User: The target is large ribosomal subunit protein uL29, from unclassified Chloroflexota: MARKSKQRVDELRGLSDQDLAKELEETYRQIFTARLQLSTRQLANTSLARQTRRQLARIKTIQRERELAALHQAAAGDES
The starting nanobody, numbered sequentially, is: EVQLVESGGGLVQAGGSLRLSCVASGIKLGKNSNAWYRQPPGNERDWVATIEDSTATYADSVKGRFTVSRDNAKNTLYLQMNSLEPEDTATYYCWDSPRRIWGQGTLVTVSS

Predicted starting complex, target first:
Amino acid sequence: MARKSKQRVDELRGLSDQDLAKELEETYRQIFTARLQLSTRQLANTSLARQTRRQLARIKTIQRERELAALHQAAAGDES
Amino acid sequence: EVQLVESGGGLVQAGGSLRLSCVASGIKLGKNSNAWYRQPPGNERDWVATIEDSTATYADSVKGRFTVSRDNAKNTLYLQMNSLEPEDTATYYCWDSPRRIWGQGTLVTVSS
Repeated sequence: MARKSKQRVDELRGLSDQDLAKELEETYRQIFTARLQLSTRQLANTSLARQTRRQLARIKTIQRERELAALHQAAAGDES
Repeated sequence: EVQLVESGGGLVQAGGSLRLSCVASGIKLGKNSNAWYRQPPGNERDWVATIEDSTATYADSVKGRFTVSRDNAKNTLYLQMNSLEPEDTATYYCWDSPRRIWGQGTLVTVSS
């Protein structure tokens, strides 16, 4: 069957901040391309557009989790 | 030749602790992104923890029980596993993000 959503998230969670940012940029390009294809009726796959938006949400969630973890670890260090 | 070699696995009772090590050779881990993954018997590989620089993130199922750390002088990534549960039984793999390489794995079995 199709790969589970958890597997896709897990693959992203191992990426560096730099590589995750590259994935974010690529995902934005794919969303833009999908919007153009829909508006010009050159749509190849609406499922791809939906999958691309889900990927964007995954990346942003992971980036937020890392931001919060970094803030938490910085606050713990400041208590000296 | 670039290698990641995991060790420290074994059989442990529920509630016990283990510390896994991943020694890198042919590369220096430095501040790069490194991670631990695990593959339970008969299942797919799951993410456990990632460390980049000094920031660590964890899967919800291990948060508060596992701690990832890195010793750059020894070029070694660690995973401290406390309060182990039978569900933690898996082969644990070390991952180096810049080079996209895996270690060979070390088996952890947690008996109830």

Advisor: All structures and effects described here come from computation, not from experiment.

User: Does swapping the binder's Glu52 to Leu, Ala56 to Arg and Arg100 to Ser favour binding or disfavour it?

Advisor: It is predicted to disfavour it strongly, and no reliable complex emerges. In the starting design, Glu52 hydrogen-bonds to the backbone of target Asp17, Ala56's backbone bonds to target Gln73, and Arg100 forms a salt bridge with target Asp19. Leucine and serine cannot replace those charged side chains' chemistry, which may explain the loss.

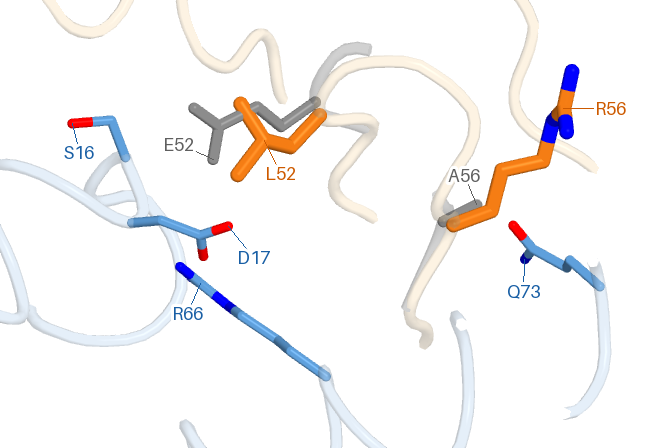
Glu52 to Leu and Ala56 to Arg on the earlier pose near target Asp17 and Gln73, with old side chains gray, new ones orange and target residues blue. Dashes in these pictures mark polar contacts in a single prediction; only those that persist from model to model count as bonds in the text.

User: True or false: Glu52 to Arg, Trp95 to Thr and Ser97 to Gly strengthen binding.

Advisor: False; predicted binding gets much weaker, with no dependable placement. Trp95 in CDR3 lies against target Gly14 and hydrogen-bonds to its backbone, while Ser97 bonds to the backbone of target Ser16. Glycine leaves a helix surface exposed for a broad ring, which threonine probably cannot cover.

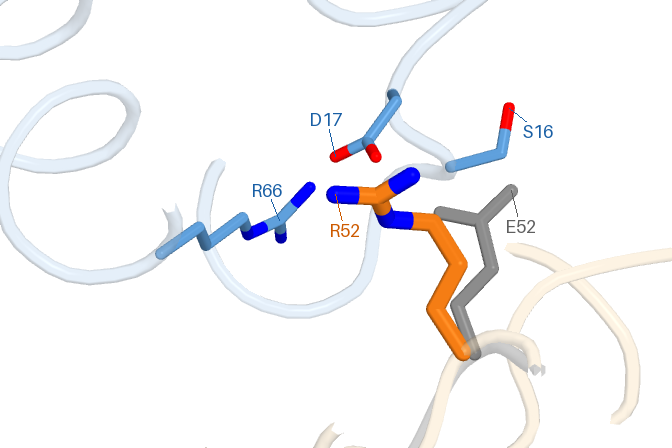
Glu52 to Arg on the earlier pose, near target Ser16, Asp17 and Arg66.

User: What happens to binding in the variant with Ser33 to Asn, Thr55 to Ser and Arg100 to Trp?

Advisor: It likely drops sharply, and the pose becomes uncertain. Ser33 rests on target Ser16, and Thr55 on target Ala69 and Ala70. The swaps add bulk at the first site, remove a methyl at the second and take away the charge facing target Asp19.

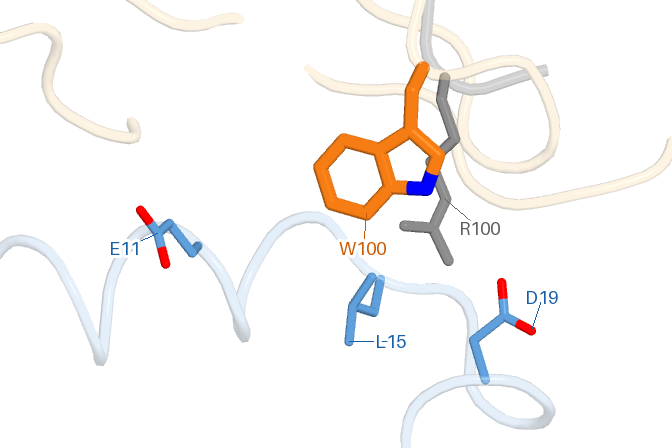
Arg100 to Trp on the earlier pose, near target Leu15 and Asp19.

User: What happens when the binder carries Ser33 to Ala, Asp53 to Asn and Pro98 to Met?

Advisor: Binding probably improves. Ala33 in CDR1 still rests on target Ser16, so that contact needs no hydroxyl. Positions 53 and 98 have no stable target contact before or after. Binder Asn32 gains a hydrogen bond to Ser16 while Ser97 loses its own, but no single swap can be credited. This becomes the best design so far.

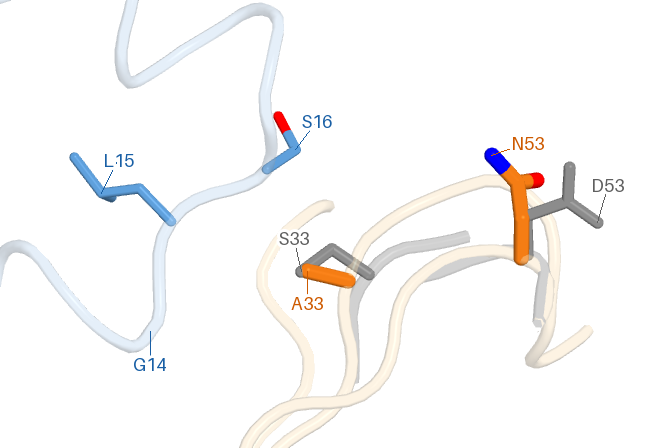
Ser33 to Ala and Asp53 to Asn, with target Gly14, Leu15 and Ser16.

User: Classify predicted binding with Thr50 to Ile, Thr55 to Gln and Ala56 to Ser as increased, decreased or unchanged.

Advisor: Greatly decreased, with no trustworthy pose. Thr50 in CDR2 hydrogen-bonds to the backbone of target Arg13, which isoleucine's side chain cannot do. Glutamine also brings a long polar group to the target's alanine pair, while Ala56 only grazes target Ala69.

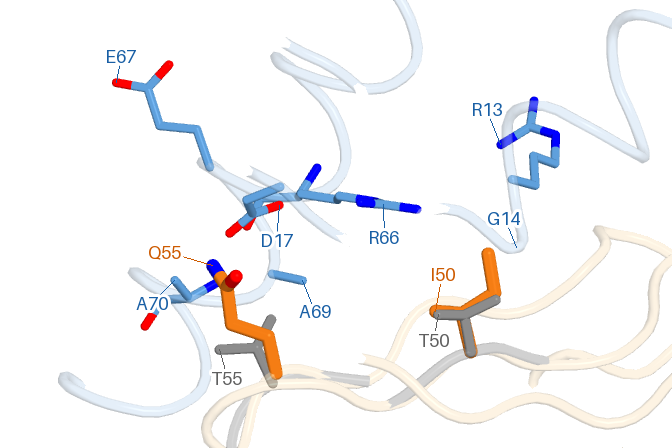
Thr50 to Ile and Thr55 to Gln on the earlier pose, near target Arg13, Ala69 and Ala70.

User: How does the variant with Thr50 to Asn, Thr55 to Val and Arg100 to Val bind, compared with the best design so far?

Advisor: It is predicted to bind far more weakly, without a settled position. Asparagine can hydrogen-bond, but perhaps not at the distance Thr50 does with target Arg13. The salt bridge to target Asp19 also goes, so Val55 cannot be judged separately.

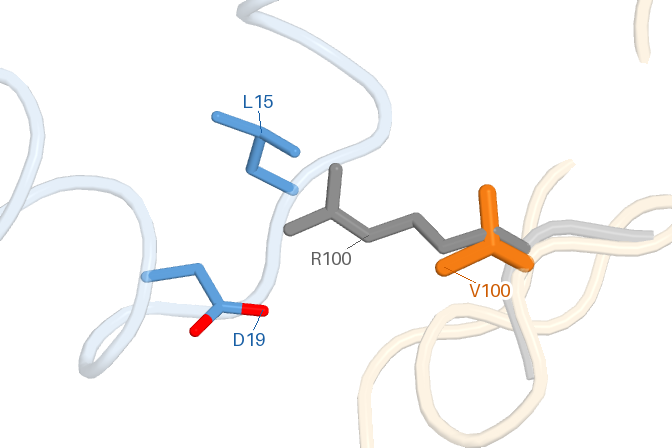
Arg100 to Val on the earlier pose, near target Leu15 and Asp19.

User: Do Glu52 to Leu, Trp95 to Tyr and Ser97 to Thr favour binding or disfavour it?

Advisor: They heavily disfavour it in the model, which finds no convincing complex. Leucine cannot make Glu52's bond to target Asp17. Tyrosine is aromatic but lacks tryptophan's ring NH, the likely donor to target Gly14. Ser97 only brushes the target.

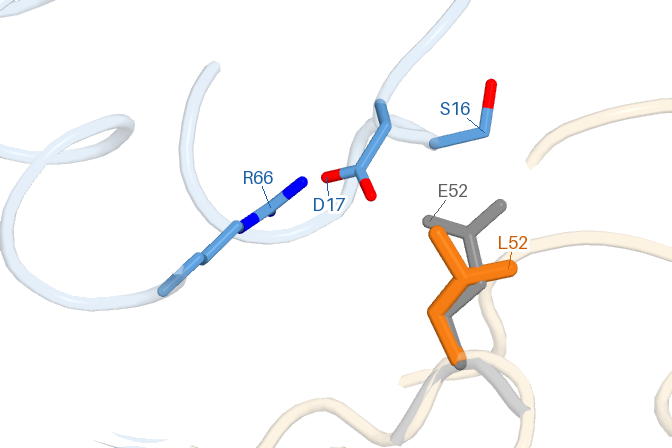
Glu52 to Leu on the earlier pose, near target Ser16, Asp17 and Arg66.

User: True or false: Thr57 to Trp, Trp95 to Ser and Arg100 to Trp strengthen binding.

Advisor: False; computed binding is far weaker and the placement unreliable. Thr57 sits against target Arg66, where tryptophan might crowd. Removing both the ring over target Gly14 and the charge beside target Asp19 could equally explain it.

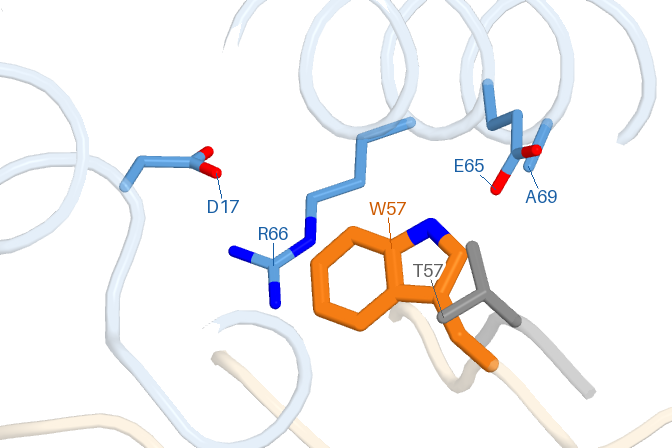
Thr57 to Trp, with target Glu65, Arg66 and Ala69.

User: What happens to binding in the variant with Ala33 to Lys, Thr55 to Ile and Arg100 to Tyr?

Advisor: It likely falls a long way, and no clear pose remains. Lysine may be too long for Ala33's place against target Ser16, and tyrosine cannot form a salt bridge with target Asp19. Either could mask what Ile55 does.

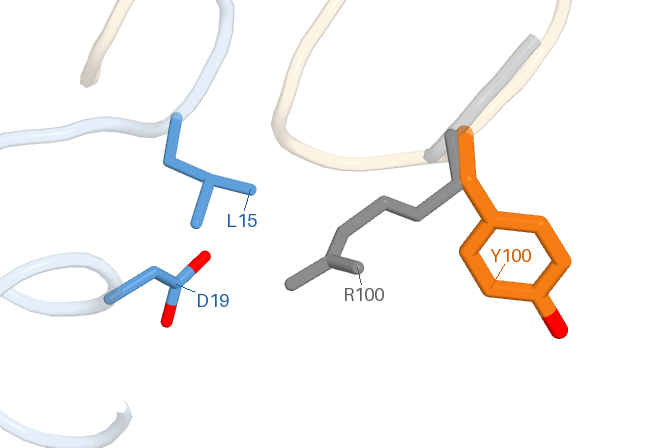
Arg100 to Tyr on the earlier pose, near target Leu15 and Asp19.

User: What happens when the binder carries Ser54 to Gln, Thr55 to Ile and Ser97 to Gly?

Advisor: Binding probably stays level. Ser54 only skims target Gln73, whereas Gln54 bonds to it through its own backbone. Ile55 keeps the contacts with target Ala69 and Ala70 and reaches Gln73, so a branched hydrophobic residue seems acceptable there. Gly97 gives up serine's faint contacts. These swaps are not kept.

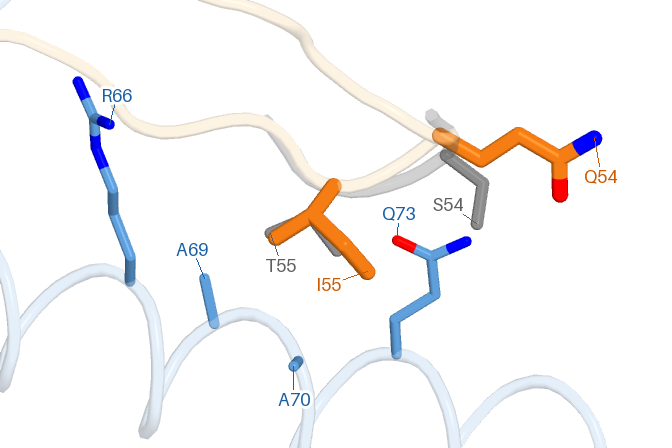
Ser54 to Gln and Thr55 to Ile, with target Ala69, Ala70 and Gln73.

User: Classify predicted binding with Asn32 to Arg, Ala33 to Val and Ser97 to Ile as increased, decreased or unchanged.

Advisor: Sharply decreased, with no credible pose. Asn32 bonds to target Ser16, Ala33 rests on it, and Ser97 lies just beside it. All three replacements are larger, so they may crowd this target loop.

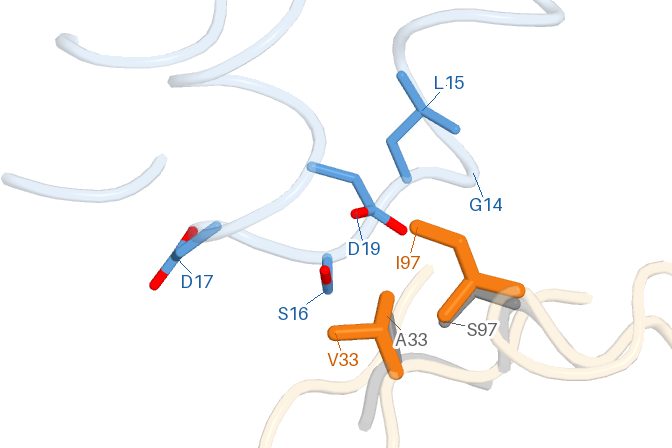
Ala33 to Val and Ser97 to Ile on the earlier pose, near target Gly14, Leu15 and Ser16.

User: How does the variant with Asn32 to Met, Thr55 to Ser and Arg100 to Leu compare with the best design so far?

Advisor: It is expected to bind much more weakly, and its position is uncertain. Methionine removes the amide that bonds to target Ser16, and serine offers the target's alanines less surface. Leucine leaves target Asp19 without its partner, a recurring suspect.

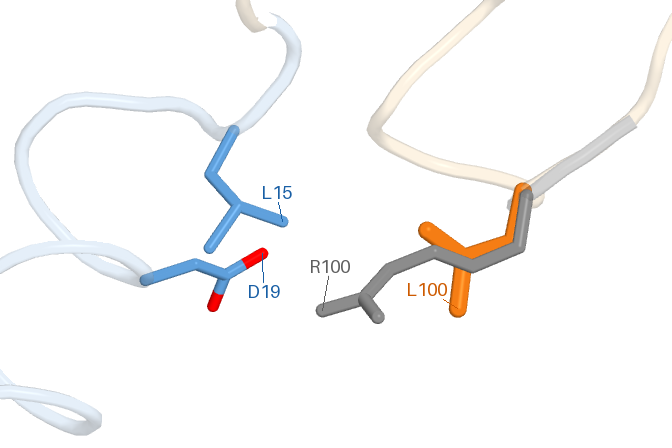
Arg100 to Leu on the earlier pose, near target Leu15 and Asp19.

User: Do Ala33 to Leu, Trp95 to Arg and Arg100 to Lys favour binding or disfavour it?

Advisor: They are predicted to disfavour it severely, leaving no reliable pose. Lysine retains the charge facing target Asp19, but that does not rescue the variant. Leucine may crowd target Ser16, and flexible arginine is probably a poor substitute for the ring over target Gly14.

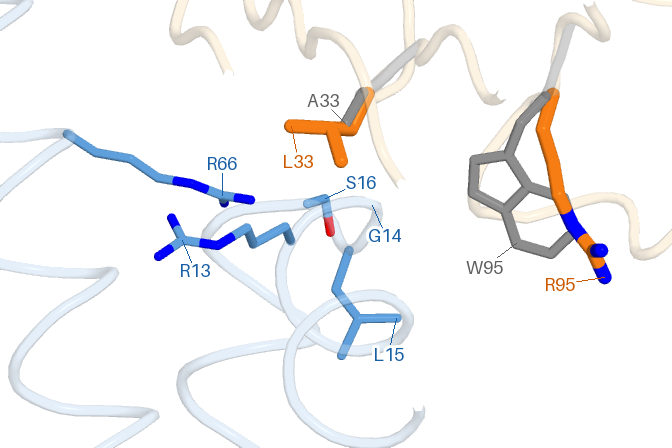
Ala33 to Leu and Trp95 to Arg on the earlier pose, near target Gly14 and Ser16.

User: True or false: Ala33 to Phe, Ser54 to Thr and Ser97 to Val strengthen binding.

Advisor: False; modelled binding is much weaker, with no firm placement. Both serines make only glancing contacts, with target Gln73 and the Ser16 loop respectively. Replacing alanine's methyl with a ring against target Ser16 seems the likeliest problem.

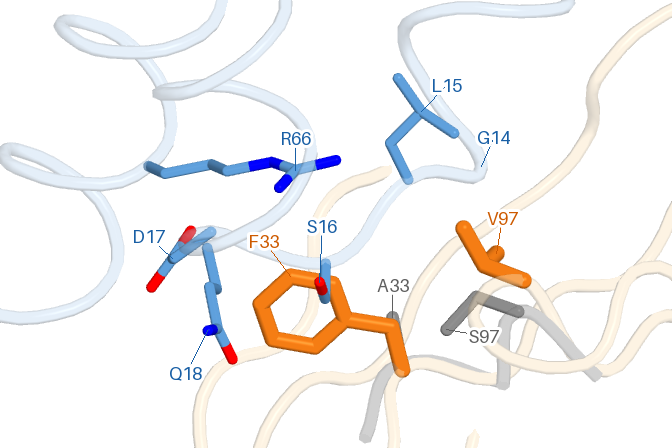
Ala33 to Phe and Ser97 to Val on the earlier pose, near target Leu15, Ser16 and Asp17.

User: What happens to binding in the variant with Asn32 to Asp, Ala33 to Thr and Glu52 to Gln?

Advisor: It likely goes down, though the complex holds together. Asp32 loses the bond to target Ser16, while Thr33 touches target Leu15 as well as Ser16. Gln52 removes the like-charge pairing with target Asp17 and hydrogen-bonds to it, but gives up Glu52's backbone bond and its contact with Ser16. Those losses may outweigh the relieved repulsion.

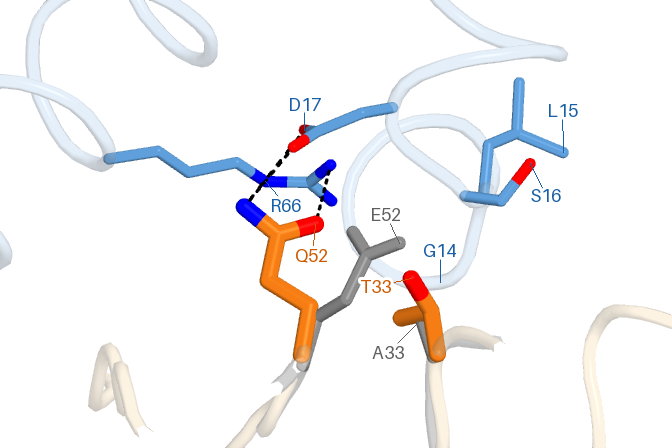
Ala33 to Thr and Glu52 to Gln, with target Leu15, Ser16 and Asp17.

User: What happens when the binder carries Asn32 to Asp, Ala33 to Gly and Met98 to Asp?

Advisor: Binding probably deteriorates a great deal, although a pose survives. Asp32 again loses target Ser16, Gly33 hardly reaches it, and position 98 stays out of steady contact. Elsewhere, binder Ala56 gains a backbone bond to target Gln73, but binder Glu44 loses a salt bridge with target Arg3. The added negative charges may also suit this acidic target region poorly.

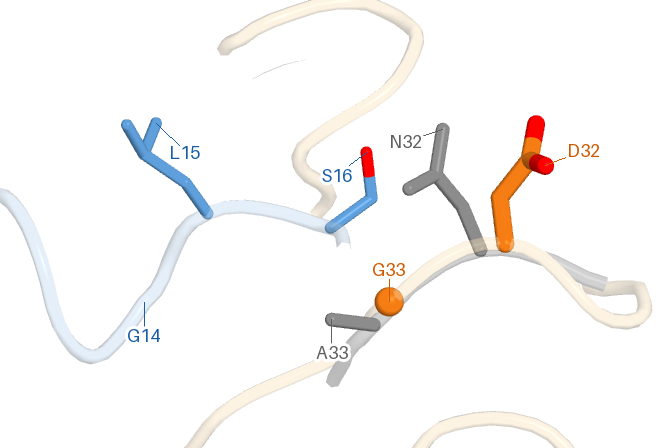
Asn32 to Asp and Ala33 to Gly, with target Gly14, Leu15 and Ser16.

User: Classify predicted binding with Ala35 to Leu, Glu52 to Asp and Arg100 to Lys as increased, decreased or unchanged.

Advisor: Decreased by a wide margin, with no dependable pose. Ala35 just brushes target Gly14 and may have no room to grow. Aspartate and lysine preserve charge but are shorter, so they may fall short of target Asp17 and Asp19.

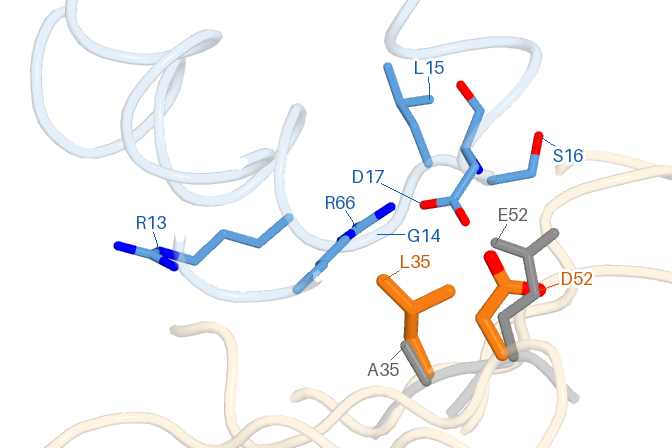
Ala35 to Leu and Glu52 to Asp on the earlier pose, near target Gly14, Ser16 and Asp17.

User: How does the variant with Asn32 to Ser, Thr55 to Val and Ala56 to Thr compare with the best design so far?

Advisor: It is predicted to bind more tightly, and the swaps are kept. Ala56 only grazes target Ala69, whereas Thr56 hydrogen-bonds to target Gln73 through both backbone and side chain, plausibly contributing to the gain. Val55 rests on target Ala70 alone. Ser32 scarcely touches target Ser16, so Asn32's bond appears dispensable.

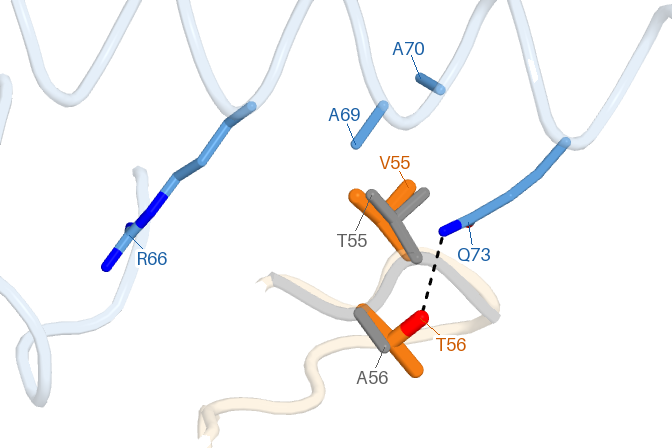
Thr55 to Val and Ala56 to Thr, with target Ala69, Ala70 and Gln73.

User: Which design is best overall?

Advisor: That last variant, combining Asn32 to Ser, Ser33 to Ala, Asp53 to Asn, Thr55 to Val, Ala56 to Thr and Pro98 to Met. It is predicted to bind far better than the start, with moderate confidence in the interface.
Its sequence is: EVQLVESGGGLVQAGGSLRLSCVASGIKLGKSANAWYRQPPGNERDWVATIENSVTTYADSVKGRFTVSRDNAKNTLYLQMNSLEPEDTATYYCWDSMRRIWGQGTLVTVSS

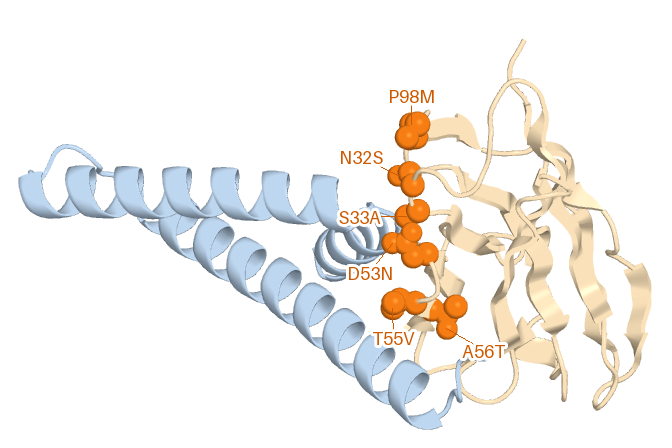
The final complex, with the target pale blue, the binder pale orange and changed side chains as orange spheres.

User: What does this target want from a binder?

Advisor: Around the target's Ser16 loop, the predictions favour Trp95's ring over Gly14, Arg100's long cation at Asp19, Thr50's hydroxyl at the Arg13 backbone, Glu52 at Asp17, and a small alanine at binder position 33. Along the target's later helix, they favour a branched hydrophobic residue at 55 against Ala70, a hydrogen-bonding threonine at 56 for Gln73, and Thr57 against Arg66.

The framework also contributes, though it is never varied: Tyr37 and Trp47 hold target Asp10, Glu44 bonds to target Gln7, and Asp46 pairs with target Lys6.

Since every swap comes with others, individual roles remain inferences. The predictions argue against bulk at binder positions 33, 35 and 97, aspartate at 32, and replacing Thr50, Glu52, Trp95 or Arg100, even with similar residues.